# Mutations in a minibinder against CheD

The target was the probable chemoreceptor glutamine deamidase CheD from Ferroacidibacillus organovorans.

Target sequence: MVIVKVGMADAAVAHAPNVLRTLGLGSCVGIALYDPHVKVAGLSHIMLPSSVGHHDGNPAKYANTGVPHLLELMEREGARRSRIKAKIAGGAQMFHSAALPDVARVGPRNVEAVRAILHAAAIEIIAQEVGGSIGRTVELDAETGLYHIRTAMAPPYTV

Starting binder: SKYAGGEFDQEAFDKLHDEMEDLVQEDEPDAKKIFKVFDDLVELAANDPGNIEAHVTVFDYQSTIKYLFGQ

Computed backbone of the complex, before any changes:
Amino acid sequence: MVIVKVGMADAAVAHAPNVLRTLGLGSCVGIALYDPHVKVAGLSHIMLPSSVGHHDGNPAKYANTGVPHLLELMEREGARRSRIKAKIAGGAQMFHSAALPDVARVGPRNVEAVRAILHAAAIEIIAQEVGGSIGRTVELDAETGLYHIRTAMAPPYTV
Amino acid sequence: SKYAGGEFDQEAFDKLHDEMEDLVQEDEPDAKKIFKVFDDLVELAANDPGNIEAHVTVFDYQSTIKYLFGQ
């Protein structure tokens, strides 16, 4: 069992029995995609809702490009879109600060964008641990498809 | 900046961001190095309130630091 580390604005795929982990989801969303037939898991750590107006060439940074990008990576590993289900976590509204209102809206906007792109791709979301005001660290287990969620103050839980 | 207008030093931010990614992914993360790089990132982001990506980056690293050290 290997822990595959997924950084901010990055994505990776793993086969059983490996685990994908991404740290510190504040306003970012951890998108977990899983094909239980071939036990192929994908995890994407998106930061922003839309690539429009951005030219950095990183599809994993944005919700609208990050989901198609992760699906393509998973398909190269034998997954099929018709079998893939999604779980999502993050998208917190970390601030109460009125000084940065556009930053404060990023969390909810990321969740909305991720839901929209998954719906357009006909991928069912079977669990959502989104919103709130605290950060999350997540692990996606490629053997089981379970999404382990940890916050600073509570025991880990699974969806 | 030394380049175009003296507003946001994107090159310095990207270098610190890359350094932070390496530091937080270490098997035994070094809290002193991480806090120093984090403070530098916060200072750069504070100089540009309109830079949404910079502030999102800082806040997600704040969450990462709480996970790594704030238990």

Nothing here was measured in a lab: every structure and every effect was computed.

## The first helix, beside the target's Met8

We began with Glu21→Met, on the binder's first helix, where the glutamate only grazed the target's Gly7 and Met8. In the prediction, this mutation seemed to leave affinity intact. Methionine stayed just as distant, so its hydrophobic side chain probably had little to bury itself against. Elsewhere, the binder's Asp60 lost a hydrogen bond to the backbone of the target's Ser27. The starting sequence remained our working design.

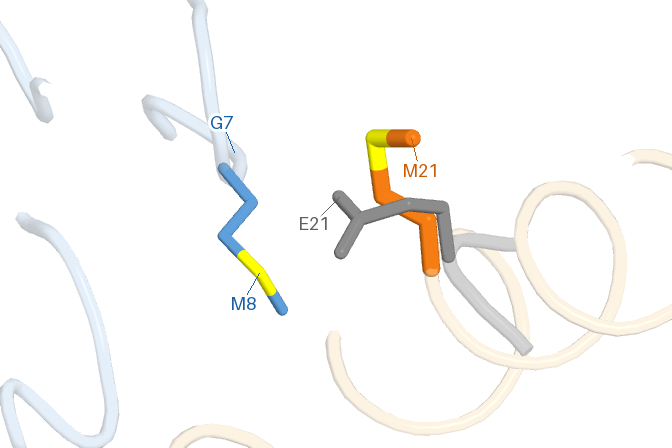
Glu21→Met beside the target's Gly7 and Met8, with the old side chain in gray, the new one in orange and target residues in blue. In every panel, a dashed line is a polar contact in that particular model; only those that persist from model to model count as bonds in the text.

## Along the third helix

Next came Tyr67→Val, near the end of the binder's third helix. The tyrosine lay against the target's Leu23, Thr137 and Arg150. Set against the working design, this mutant was a weaker predicted binder. Valine left those partners and touched the target's Thr151 instead. The binder's Thr64 gained a hydrogen bond to the target's Gly24 backbone, while its Val56 lost contact with the target's Met47. A short, branched side chain presumably could not cover the surface that the ring had spanned.

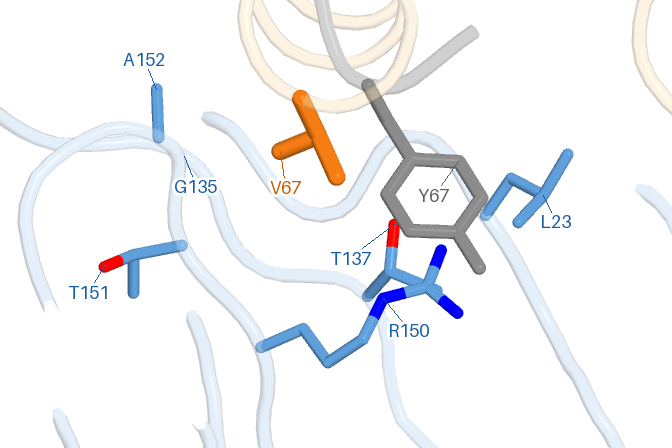
Tyr67→Val, with target residues including Leu23, Thr137, Arg150 and Thr151.

Tyr67→Gly removed that same ring from Leu23, Thr137 and Arg150. With this mutation, the binder was expected to grip the target worse. Glycine made no lasting contact, although the binder's Ile52 picked up the target's Val103. Lost packing was the likely cause, and glycine's flexibility may also have loosened the helix.

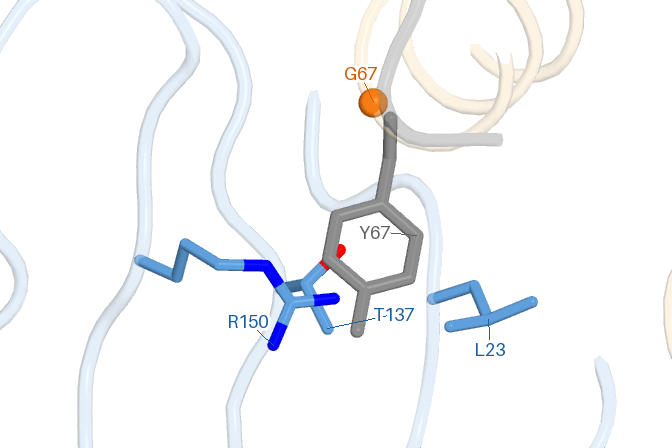
Tyr67→Gly near the target's Leu23, Thr137 and Arg150.

Earlier in that helix, Val56→Ile added a carbon to a binder residue nestled against the target's Met47 and Val106. The change was predicted to hurt binding. Isoleucine kept the same partners, and a potentially repulsive approach between the binder's Glu53 and the target's Asp56 even disappeared. The contacts therefore did not explain the result, though valine may already have filled the available space.

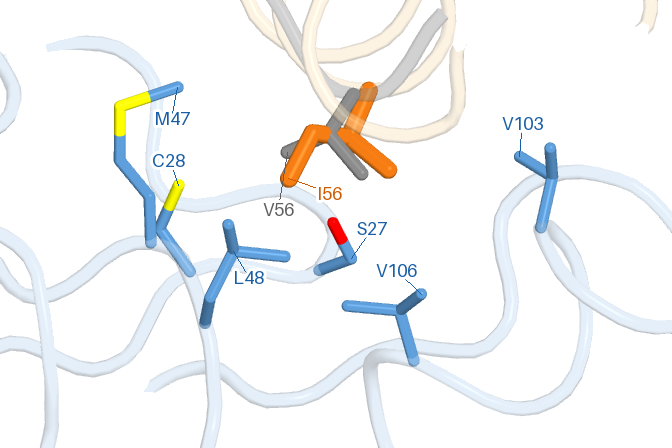
Val56→Ile among target residues including Met47, Val103 and Val106.

## The rim near the target's Met8 and Leu23

Back on the binder's first helix, Glu21→Asp shortened the glutamate that brushed the target's Gly7 and Met8. The computed verdict was that it made the design bind worse. Aspartate brushed the same residues, so the interface offered no clear reason. We could suspect the helix itself, since aspartate generally suits helices less well than either glutamate or methionine.

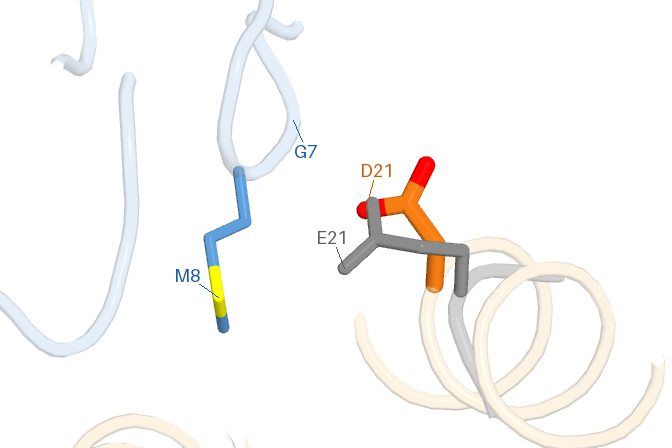
Glu21→Asp next to the target's Gly7 and Met8.

Thr64→Gln lengthened a polar residue on the binder's third helix that rested on the target's Leu23. Against the target, this mutant was predicted to perform on par with the working design. Glutamine kept Leu23 and also reached the target's Gly24. The site apparently had room for a longer side chain without rewarding it, and we kept threonine.

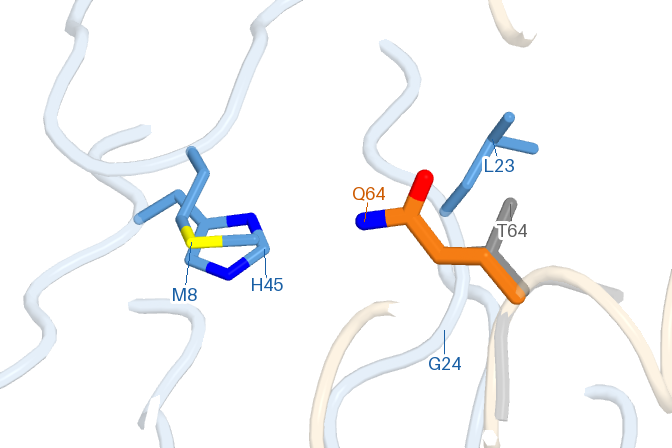
Thr64→Gln with the target's Met8, Leu23, Gly24 and His45.

Tyr67→His put a smaller, more polar ring where the binder's tyrosine met the target's Leu23, Thr137 and Arg150. In the model, it seemed to diminish affinity. Histidine touched Thr137 and formed a hydrogen bond with it, but no longer reached Leu23 or Arg150. The binder's Asp60 also shifted its packing from the target's Met8 to Gly26. Together with valine and glycine, this suggested that the breadth of tyrosine's coverage mattered more than a new hydrogen bond.

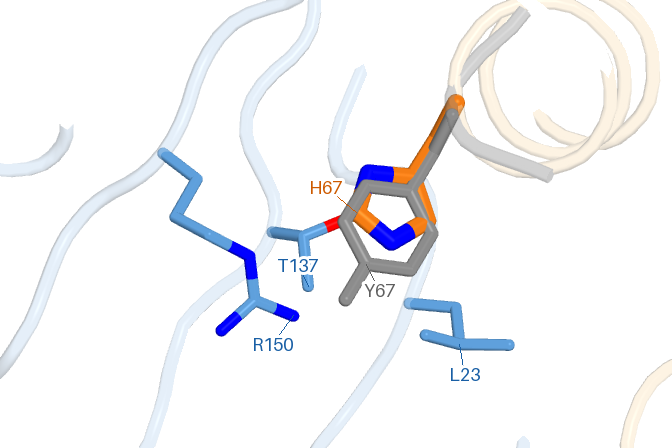
Tyr67→His facing the target's Leu23, Thr137 and Arg150.

## From the target's Lys5 strand to His45

Now consider Gln25→Trp, at the end of the binder's first helix. The glutamine leaned on the target's Lys5, with a backbone hydrogen bond joining them. Compared with the working design, this mutant was a stronger predicted binder. Tryptophan spread across the target's Lys5, Arg21, Thr22 and Leu23. Its broad ring probably suited the carbon-rich stems of lysine and arginine as well as the leucine.

Farther away, the binder's Pro49 gained contact with the target's Leu100, and its Phe59 with the target's Met94, while its Asp60 lost the hydrogen bond to the Ser27 backbone. The mutant became our working design.

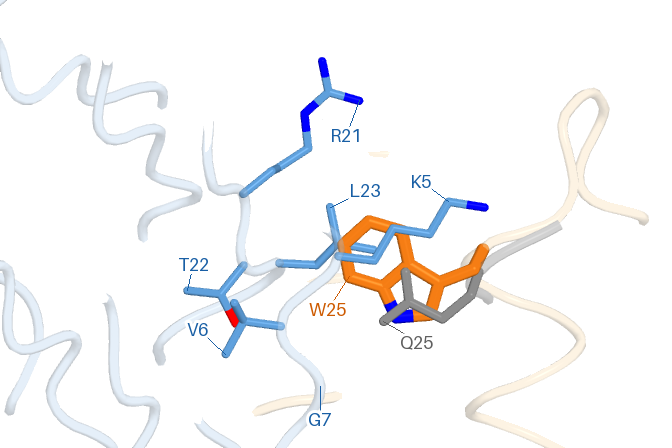
Gln25→Trp alongside target residues including Lys5, Arg21, Thr22 and Leu23.

On that background came Asp60→Tyr, in the middle of the binder's third helix. The aspartate touched the target's Met8 and Cys28, and made hydrogen bonds to its His45 and the backbone of Gly26. With this mutation, the binder was computed to grip the target better. Tyrosine gave up those hydrogen bonds and settled against the target's Met8, Leu23, Gly24 and His45.

Burying a charged group means stripping away its water, so an aromatic ring may have been a better match for this partly hydrophobic surface. The gain came even though the binder's Trp25 let go of the target's Thr22, and its Tyr61 of the target's Met8. We carried Tyr60 forward together with Trp25.

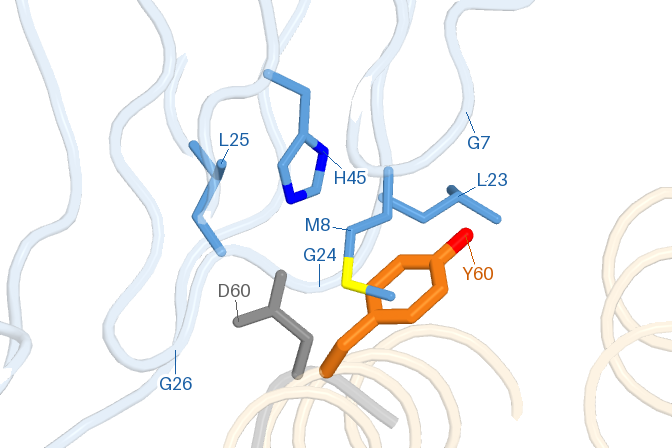
Asp60→Tyr among target residues including Met8, Leu23, Gly24, Gly26 and His45.

## Facing the target's Met94 and Val103

Next door, Phe59→Trp enlarged a binder ring that sat against the target's Met94, Phe95, His96 and Val103. The change was predicted to be neutral for binding. Tryptophan held on to Met94 and Val103, but exchanged Phe95 and His96 for Ser27 and Val106. That looked like an even trade, and phenylalanine stayed.

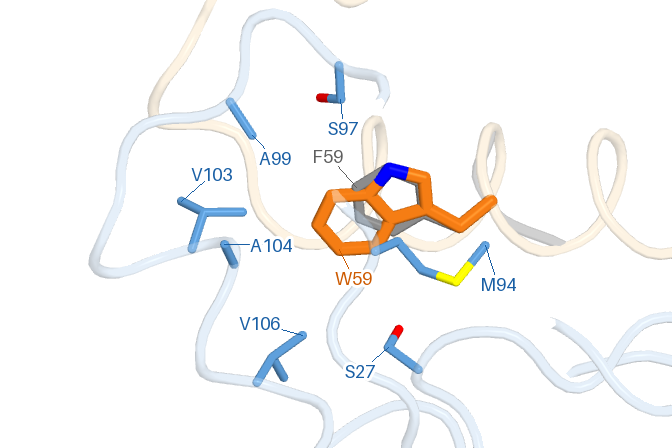
Phe59→Trp with target residues including Ser27, Met94, Val103 and Val106.

## Around the edges of the interface

Lys66→Arg kept the positive charge at a third-helix position where the binder's lysine lay on the target's Ala152. By the calculation, the design bound the target no differently. Arginine only skimmed Ala152, which suggested that this contact contributed little. We kept lysine.

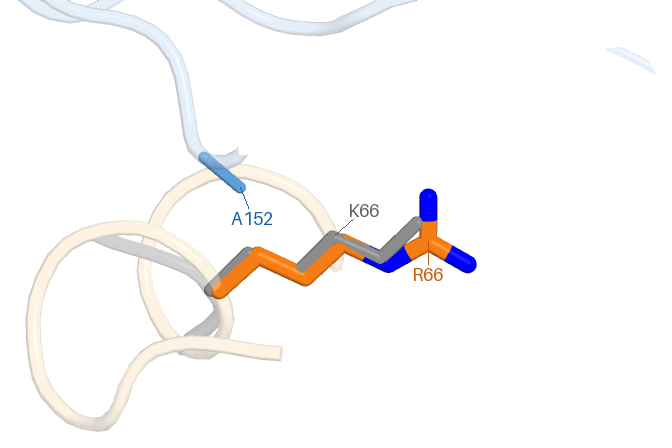
Lys66→Arg beside the target's Ala152.

Val24→Ile added a carbon on the binder's first helix, where valine touched the target's Leu23. This mutant was expected to perform on par with the working design. Isoleucine met the same leucine and found no new partner. Either branched hydrophobic residue apparently served, and valine remained.

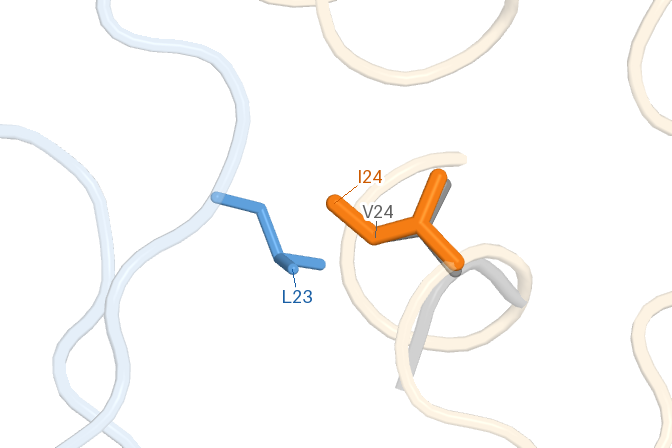
Val24→Ile against the target's Leu23.

Earlier in that helix, His17→Asn replaced a binder histidine that was just within reach of the target's Met8. In the prediction, it seemed to leave affinity intact. Asparagine was equally marginal. The binder's Glu21 gained a hydrogen bond to the Met8 backbone and its Trp25 regained the target's Thr22, while its Glu53 lost the target's Leu48. Those shifts may have offset one another, and we did not adopt the mutation.

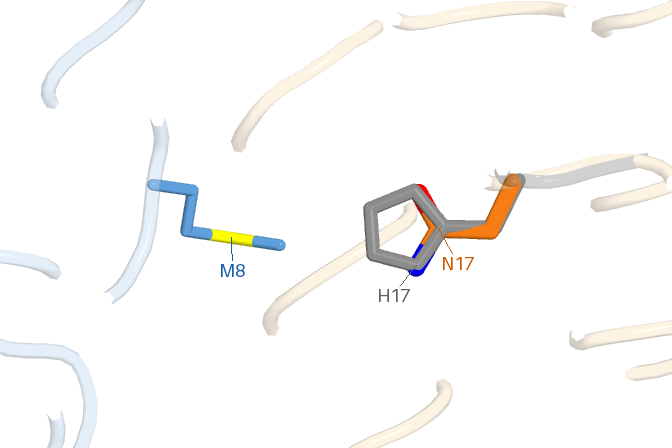
His17→Asn near the target's Met8.

Lys15→Ala trimmed a residue on the binder's first helix that had no stable contact with the target. Set against the working design, this mutant was modelled as an equivalent binder. Alanine made no contact either and sits comfortably in helices, so there was probably little to gain or lose. Lysine stayed.

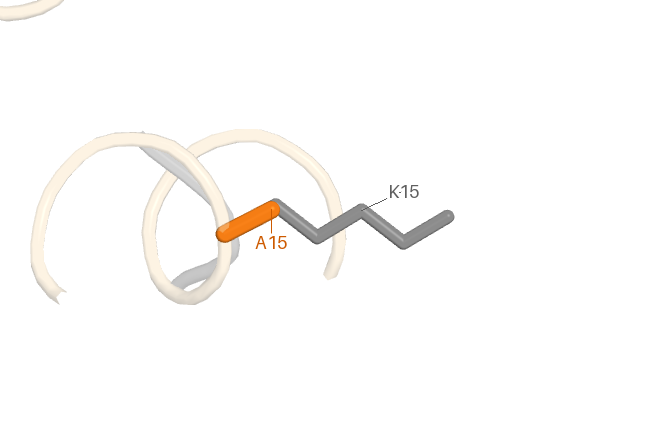
Lys15→Ala, with no target residue close enough to be drawn.

At the binder's C-terminal tip, Gln71→Asn shortened another residue without a consistent partner on the target. With this mutation, the binder was predicted to grip about the same. Asparagine came into faint contact with the target's Ala152, presumably too little to matter at the end of a chain. We retained glutamine.

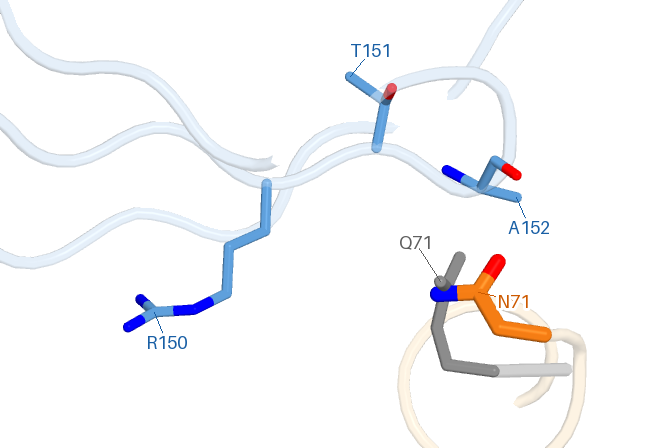
Gln71→Asn near the target's Arg150, Thr151 and Ala152.

Lys66→Ile swapped the binder's lysine, resting on the target's Ala152, for a hydrophobic residue. The change was computed to be neutral for binding. Isoleucine also rested on Ala152. Elsewhere, the binder's Pro49 lost the target's Ala99, and its Phe59 lost the target's His96 and Val103. Since lysine, arginine and isoleucine all fared alike, charge here appeared unimportant, and the working design stood.

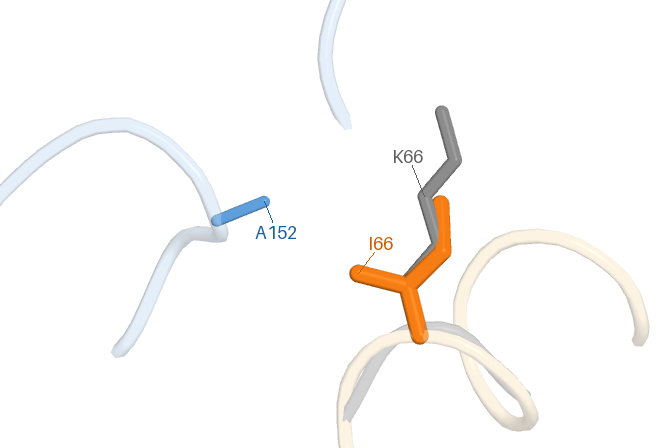
Lys66→Ile against the target's Ala152.

## The second helix and the target's Ala98 loop

Ala46→Ile added bulk on the binder's second helix, where alanine lightly touched the target's Ala98. The prediction was that it made the design bind worse. Isoleucine found no lasting partner. The binder's Pro49 and His55 both lost the target's Ala99, and the backbone hydrogen bond between Pro49 and the target's Leu100 disappeared. The larger residue may have disturbed how this target loop lay against the binder.

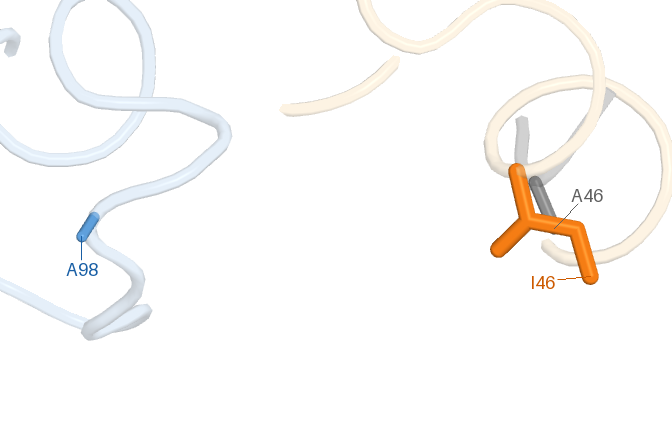
Ala46→Ile near the target's Ala98.

## The complex as a whole

The best design overall carried Gln25→Trp/Asp60→Tyr. It was predicted to bind far better than the starting design, and its modelled interface was a confident one.

Final binder: SKYAGGEFDQEAFDKLHDEMEDLVWEDEPDAKKIFKVFDDLVELAANDPGNIEAHVTVFYYQSTIKYLFGQ

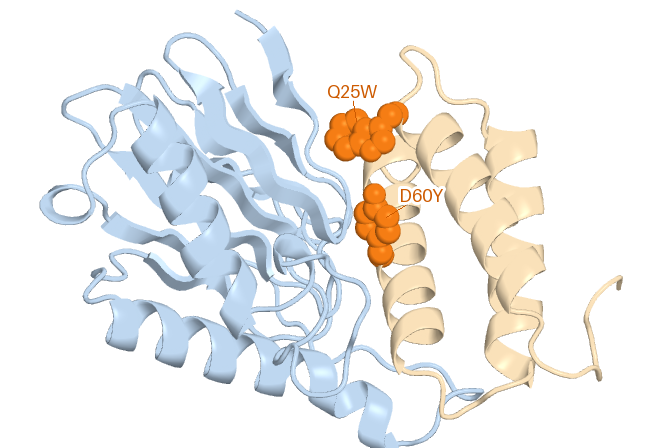
The whole final complex, with the target in pale blue, the binder in pale orange and the side chains that differ from the start as orange spheres.

So what did this target want? The predictions favored broad aromatic side chains around its Leu23. The binder's Trp25 covered the target's Lys5 and Arg21, its Tyr60 lay against Met8, Gly24 and His45, and its Tyr67 spanned Thr137 and Arg150. Each also touched Leu23, as did the binder's Val24 and Thr64.

On the other side of the interface, the predictions favored a compact valine at binder position 56, against the target's Met47 and Val106, and accepted either phenylalanine or tryptophan at 59, against Met94 and Val103. The binder's Pro49, Ile52 and His55 lined the target's stretch from Ala99 to Val106, and its Glu53 formed a salt bridge with the target's Lys61, although those positions were never mutated.

The changes to avoid, according to the predictions, were smaller residues at binder position 67, isoleucine at 46 or 56, and aspartate at 21. The mutations tried at 15, 17, 24, 64, 66 and 71 made little difference. The predicted gains came where a polar residue already at the interface gave way to a ring that could lie across neighbouring target residues.